# Fitting a nanobody to the aromatic and charged face of RelE

How does a binder grip a surface where aromatic rings lie among charges of both signs? The rings offer nonpolar surface to cover, but covering them brings the binder close to acids and bases that need either water or a suitable partner. That is the problem posed by this site on RelE, an addiction module toxin from Phyllobacterium zundukense. None of the binders here has been made or tested; the structures and binding effects are all predictions.

The target sequence: MKQLKFLGDSIKRLRDFPAFARQDAGYQLDKVQRGEEPDDYKPMPSISRGVAEIRIWDDSGTYRLIYTAKMPDAVCVLSVFQKKTQTTRAQEIRLA

The starting nanobody, 121 residues long: QVQLVESGGGLVQAGGSLRLSCAASGFTFSSDDMRWYRQAPGKEREWVAAILSSSDNTYYADSVKGRFTISRDNAKNTVYLQMNSLKPEDTAVYYCNVIVKVDDDEGDNYWGQGTQVTVSA

Backbone model:
Amino acid sequence: MKQLKFLGDSIKRLRDFPAFARQDAGYQLDKVQRGEEPDDYKPMPSISRGVAEIRIWDDSGTYRLIYTAKMPDAVCVLSVFQKKTQTTRAQEIRLA
Amino acid sequence: QVQLVESGGGLVQAGGSLRLSCAASGFTFSSDDMRWYRQAPGKEREWVAAILSSSDNTYYADSVKGRFTISRDNAKNTVYLQMNSLKPEDTAVYYCNVIVKVDDDEGDNYWGQGTQVTVSA
């Protein structure tokens, strides 16, 4: 089971999710740590190979976790944000 | 057209049980996660429980964990909330909720009309 690492302020942002979104995020990340795919995800080759986006749907909006699991020992959460605008999406993505 | 209709609310004494139902129509029921929320007078609506479409995995708010059980019957397009060991603080209007995904970035959020649950001391 891979370790989970959070880059920048991503762990703080995750803790600020609404209760449902936070539980779903934890469940989906746990699946990735076990080598499984999230229930709703999209590869993001435009960012880098091995990077993907977990998509979480809440009544308050949609939430995104940008992650990579290409390392053998870790899953890295690169960015966490609520999808509101295209500008917000660009600002939330950082390279590991 | 998406419709969600809750039923099963009522008046019950503390320690009692109720089973809520949410009948759904107008979308592919088995493809979308189903959720229960509640709203007490003067408070914001809060999430209570969810059941995922993909795995039947269930999530619960800390305040109801161990007392409430969400389930679904795909043949009847119905979601249930079994509420046991009810407390006065569980008094609220309970709402069924679904988000029907439209595309990668958008989903349409649908709510039922709600069913009143009142728990007396």

Residues are numbered sequentially along each chain, not by an antibody scheme. The nanobody's CDR2 and nearby framework meet a helical patch carrying the target's Phe20, Gln23, Asp24 and Tyr27. Its CDR3 reaches across strands carrying the target's Asp40, Lys42, Arg55, Trp57, Arg64 and Lys83. Each design is built from, and compared with, the parent sequence, meaning the best one so far.

## 1. R35V and D103N

The variant carrying R35V and D103N is predicted to be a badly compromised binder. In the parent, Arg35 of CDR1 rests against the target's Phe20 and hydrogen-bonds to the backbone of its Trp57, while Asp103 of CDR3 only grazes that tryptophan. The variant has no reliable modelled pose. Valine lacks arginine's reach and its hydrogen-bond donors, a plausible cause, though this design cannot separate the edits. Neither is kept.

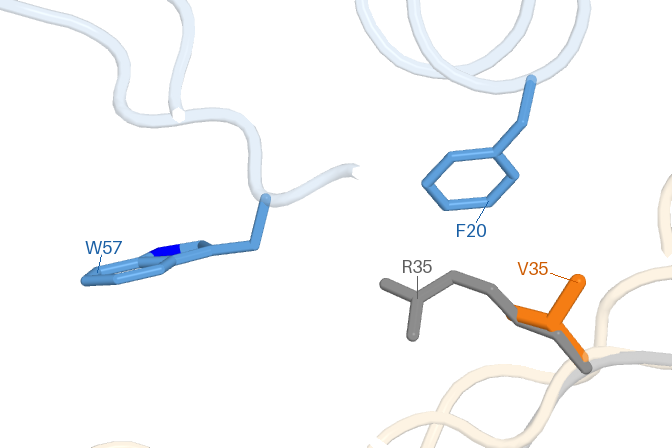
R35V on the parent's pose near target Phe20 and Trp57, with the old side chain gray, the new one orange and target residues blue. These views use one predicted model apiece and draw its polar contacts as dashes; the text follows the consensus of the predictions, so the two can differ.

## 2. R35Y and I99Y

Under R35Y and I99Y, predicted affinity falls steeply. The parent's Arg35 spans the target's Phe20 and Trp57, and its Ile99, in CDR3, lies against target Trp57 and Asp58. Tyrosines might seem natural partners for aromatic residues, yet no convincing pose emerges. Their rigid rings may not fit where the original chains do. The starting sequence remains the parent.

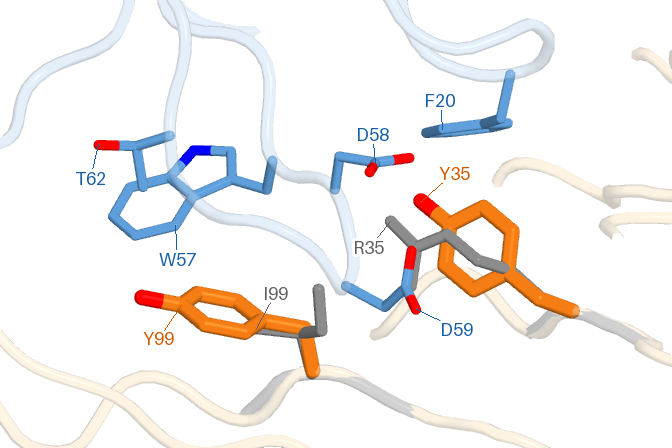
R35Y and I99Y on the parent's pose, with target Phe20, Trp57, Asp58, Asp59 and Thr62.

## 3. K101E

With K101E, the nanobody is expected to bind far more loosely. Lys101 in CDR3 forms a salt bridge with the target's Asp40 and leans on its Trp57. Glutamate still touches the ring but pairs with target Arg55 instead. Meanwhile, binder Asp104 loses its own bridge to Arg55, and binder Ser54 loses its hydrogen bond to target Asp39. The reversed charge seems to disturb a wider network, and the edit is dropped.

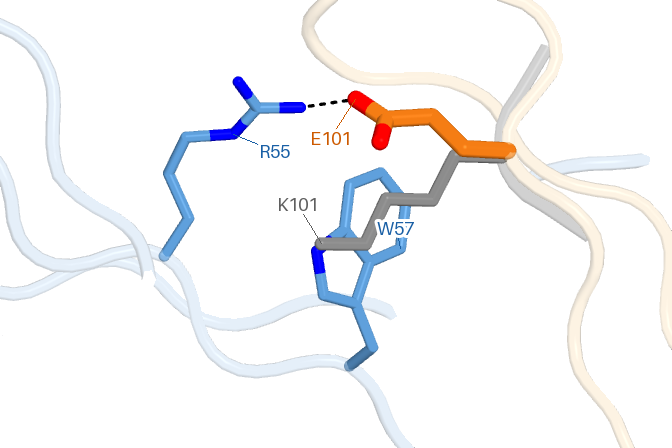
K101E beside target Arg55 and Trp57, with the parent laid onto the new pose.

## 4. D33N

With D33N, the modelled complex seems more tightly bound. Asp33 in CDR1 has no lasting target contact, and asparagine merely brushes the target's Phe20. Binder Asn109 even loses a hydrogen bond to the backbone of target Asp59, so the contacts do not explain the gain. Perhaps a neutral amide is cheaper to shield from water than a carboxylate. This design becomes the parent.

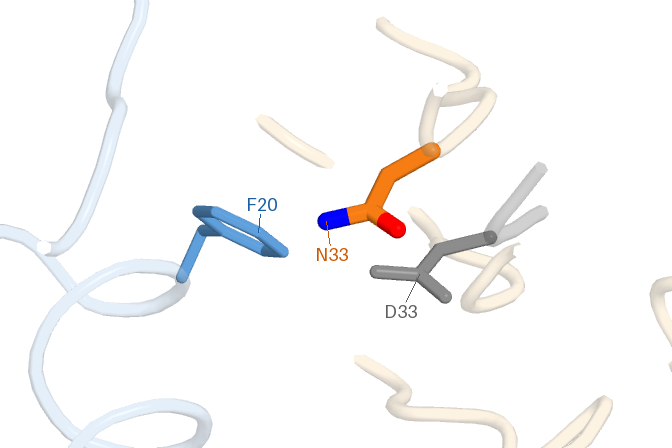
D33N next to the target's Phe20.

## 5. Y59A

As for Y59A, predicted binding suffers greatly. The binder's Tyr59, in CDR2, lies across target Phe20, Gln23, Asp24 and Tyr27 and hydrogen-bonds to Asp24. Alanine retains only a faint touch on Gln23. New contacts appear elsewhere, including binder Leu52 against target Phe20, but they apparently cannot replace a broad ring with a polar tip. Tyrosine stays.

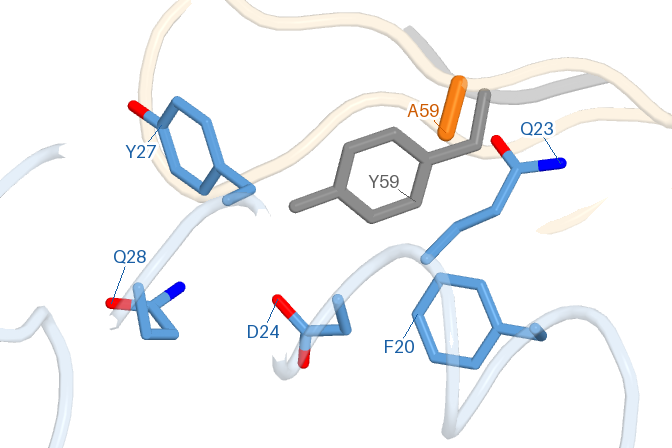
Y59A facing target Phe20, Gln23, Asp24, Tyr27 and Gln28.

## 6. S53A and S55D

The variant with S53A and S55D behaves as an improved binder in the prediction. Both positions are in CDR2, and residue 53 makes no consistent contact as serine or alanine. The parent's Ser55 hydrogen-bonds to the target's Tyr27; aspartate keeps that bond and also settles against the tyrosine. A carboxylate is a good acceptor for a phenolic hydroxyl, which may explain the gain, but neither edit is tried alone. Both enter the parent sequence.

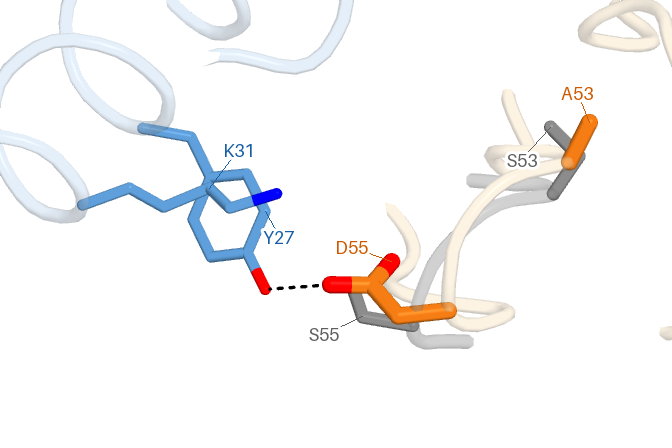
S53A and S55D, with the target's Tyr27 and Lys31.

## 7. E106T

Under E106T, computed affinity hardly moves. Glu106 in CDR3 skims the target's Trp57 and Gln86, whereas threonine packs against Gln86 and hydrogen-bonds to it. A bond to a polar loop residue may simply replace one with water, for little net benefit. The parent is unchanged.

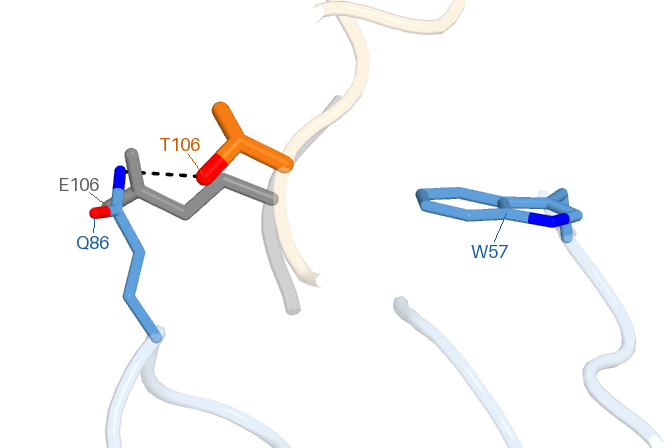
E106T near target Trp57 and Gln86.

## 8. S54D and D55A

With S54D and D55A, the nanobody is predicted to hold the target much more loosely. Binder Ser54 had a hydrogen bond to target Asp39, and binder Asp55 was engaged with target Tyr27. Neither replacement keeps a steady contact, although binder Asn57 picks up a hydrogen bond to Tyr27. An acid at 54 would be expected to repel Asp39, and alanine's side chain cannot hydrogen-bond, so either edit could be costly. Both are discarded.

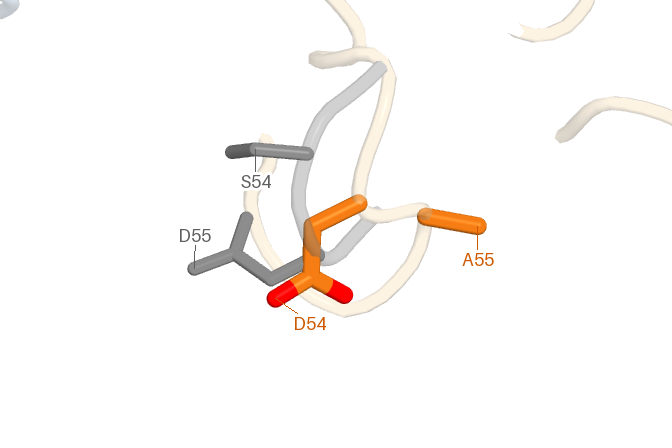
S54D and D55A with the parent laid onto the new pose, and no target residue close enough to draw.

## 9. Y110R

With Y110R, the modelled complex seems about as tightly bound as before. Neither tyrosine nor arginine at this CDR3 position holds on to the target, which probably explains the tolerance. Binder Asp105 gains a backbone hydrogen bond to target Thr62, with no evident benefit. The edit is not carried forward.

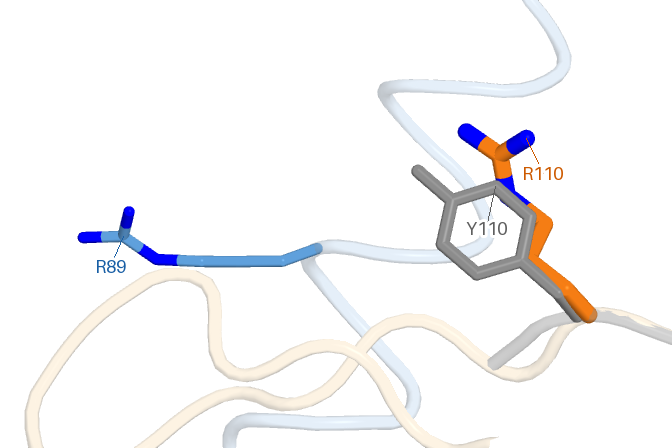
Y110R and the target's Arg89.

## 10. D55E

In the case of D55E, predicted binding suffers. Glutamate has the same charge as the parent's Asp55 and only an extra methylene, yet it loses both the hydrogen bond and the packing with target Tyr27. A new salt bridge between binder Asp108 and target Arg89 does not make up the difference. The position appears to need a short polar side chain more than a negative charge as such. Aspartate stays.

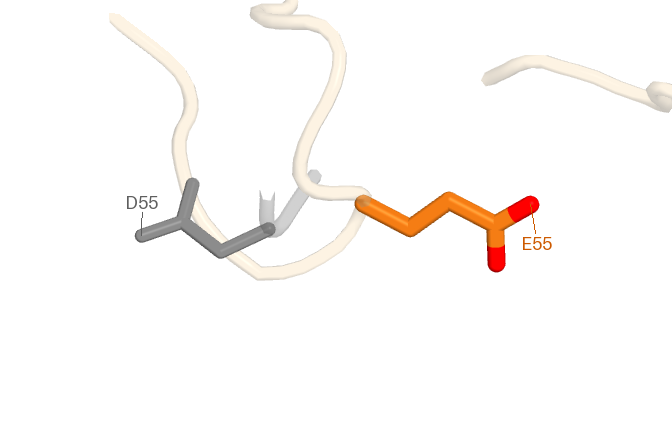
D55E with the parent laid onto the new pose, and no target residue within drawing range.

## 11. Y110N

Variant Y110N is predicted to be roughly equivalent to the parent. Asparagine, like the tyrosine it replaces, makes no sustained target contact, so giving up the ring seems to cost the interface nothing. The parent is retained.

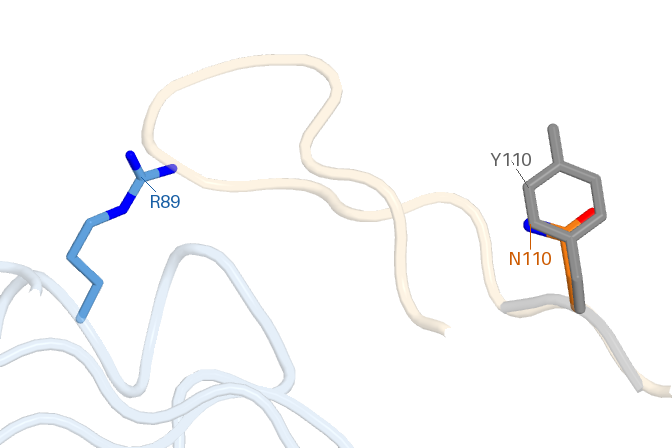
Y110N shown with target Arg89.

## 12. Y59K and K101L

Under Y59K and K101L, expected affinity drops sharply. The pair removes the binder tyrosine that covers the target's helical patch and the lysine that pairs with target Asp40. No dependable pose results, so new contacts cannot be read. Leucine might still cover target Trp57, but it cannot form a salt bridge. Both positions have already proved sensitive, and neither edit is kept.

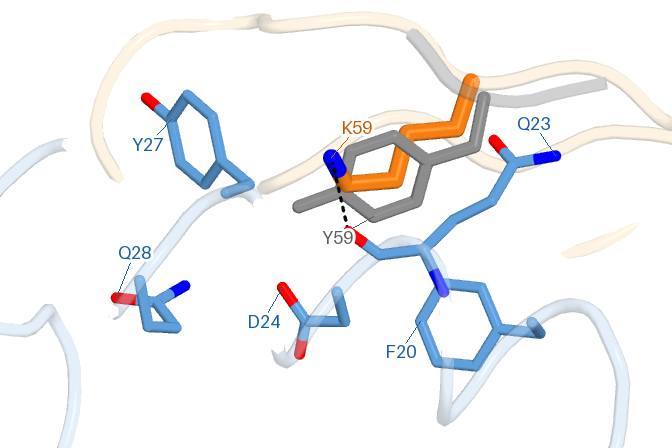
Y59K with target Phe20, Gln23, Asp24, Tyr27 and Gln28.

## 13. Y110Q

With Y110Q, the nanobody is predicted to bind much like the parent. Glutamine stays as uninvolved as tyrosine was. Binder Asp105 loses its salt bridge to target Lys83 without a noticeable penalty, suggesting that this pairing contributes little. The parent stands.

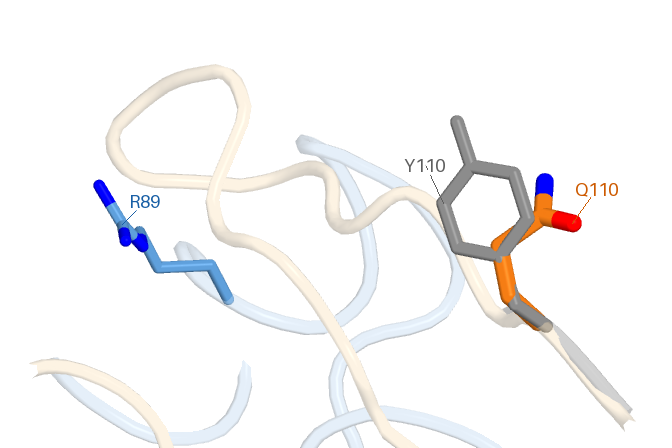
Y110Q alongside the target's Arg89.

## 14. R35M and K101F

With R35M and K101F, the complex seems far more loosely bound in the prediction, and no trustworthy pose is found. Both replacements offer nonpolar surface for the target's rings. However, methionine cannot reproduce Arg35's hydrogen bond to the backbone of target Trp57, and phenylalanine cannot reproduce Lys101's bridge to target Asp40. Packing alone may be insufficient at one or both positions. The edits are dropped.

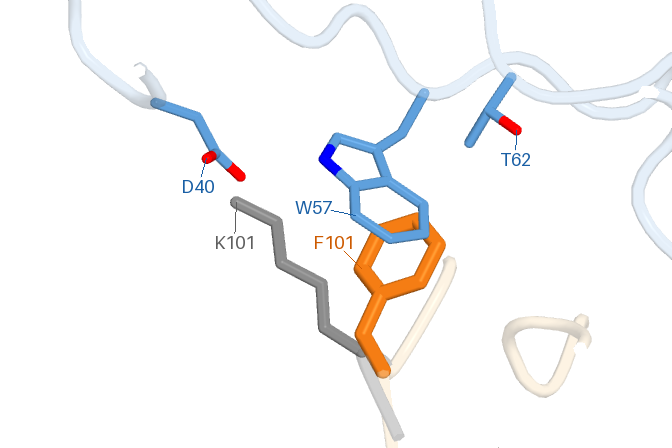
K101F on the parent's pose, near target Asp40, Trp57 and Thr62.

## 15. Y59K and D105F

For Y59K with D105F, computed binding suffers heavily. Lysine at binder position 59 still reaches target Phe20, Gln23, Asp24 and Tyr27, but the hydrogen bond to Asp24 disappears. In CDR3, Phe105 trades salt bridges with target Arg64 and Lys83 for packing against Lys83 and Gln86. A flexible chain may touch the same residues as a ring without fitting them as well, though the lost bridges could matter too. The parent is unchanged.

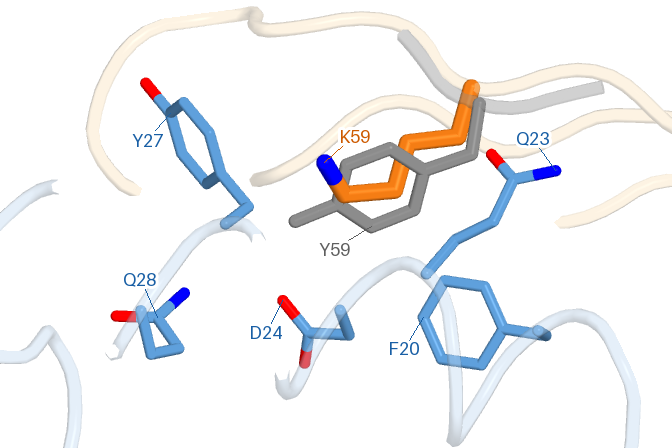
Y59K against target Phe20, Gln23, Asp24, Tyr27 and Gln28.

## 16. N57K and D108Q

The variant with N57K and D108Q is modelled as about equal to the parent. In CDR2, lysine rests on the target's Tyr27 as Asn57 did, while CDR3 position 108 has no regular contact before or after. The contact from position 57 seems undemanding about side-chain chemistry. Neither edit is adopted.

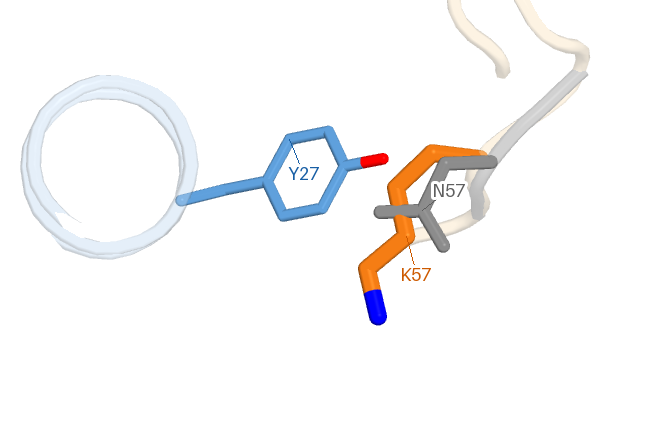
N57K beside the target's Tyr27.

## 17. D104M and E106N

Under D104M and E106N, predicted affinity stays about level. Binder Asp104 forms salt bridges with target Lys42 and Arg55; methionine packs against both instead, and the backbone hydrogen bond shifts from target Arg64 to Arg55. Asn106 only grazes target Trp57. Packing along these long basic side chains may be worth about as much as pairing with their charges, unless the edits offset each other. The parent stays.

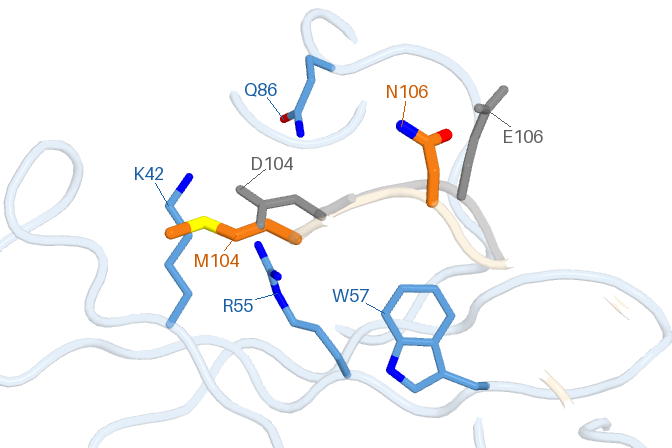
D104M and E106N, with target Lys42, Arg55, Trp57 and Gln86.

## 18. D103N

With D103N, the nanobody is expected to bind essentially like the parent. Both side chains make only glancing contact with the target's Trp57, and the edit is not kept. This points to R35V as the likely source of the predicted loss in design 1, although the parent has changed since then.

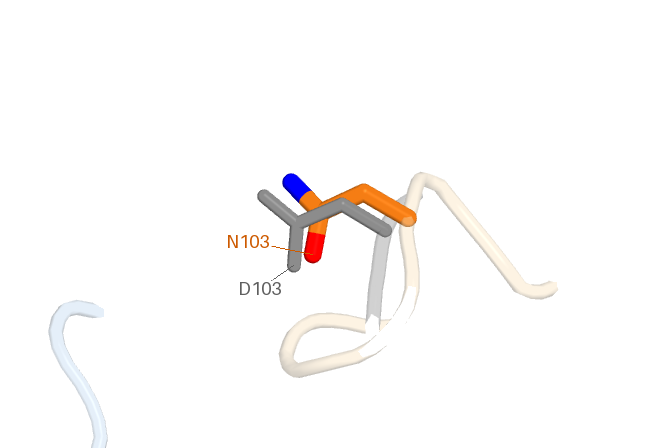
D103N, with no target residue near enough to draw.

## What this target wants from a binder

The best design overall is design 6, which carries D33N, S53A and S55D. It has a confidently modelled interface and is predicted to bind far better than the start.

Its sequence: QVQLVESGGGLVQAGGSLRLSCAASGFTFSSDNMRWYRQAPGKEREWVAAILASDDNTYYADSVKGRFTISRDNAKNTVYLQMNSLKPEDTAVYYCNVIVKVDDDEGDNYWGQGTQVTVSA

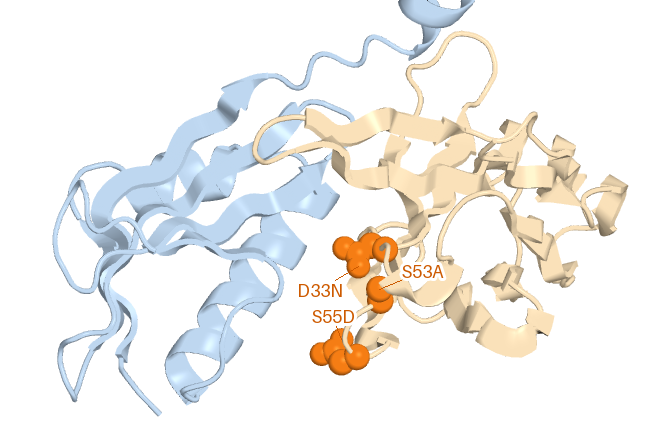
The final complex, with the target pale blue, the binder pale orange and side chains that differ from the start as orange spheres.

The predictions favor side chains that combine packing with a well-placed polar group. Binder Tyr59 covers the helical patch and bonds to target Asp24. Binder Arg35 links target Phe20 to the backbone of Trp57, and binder Lys101 lies on that tryptophan while pairing with target Asp40. Every design that replaces one of these is predicted to be far worse, though Arg35 is never edited alone.

Around this core, the predictions favor neutral asparagine at binder position 33, a short aspartate at 55 for target Tyr27, and keeping Ser54 for target Asp39. Binder Ile99 is changed only alongside Arg35, and the framework contacts from Tyr37, Trp47, Tyr60 and Trp111 are never edited, so their importance remains open. Binder positions 57, 103, 104, 106, 108 and 110 tolerate the replacements tried, without a predicted gain.

The changes to avoid, on these predictions, are removing the ring at binder position 59, reversing the charge at 101, lengthening the acid at 55, and giving up the polar groups at 35 and 101 for purely nonpolar ones.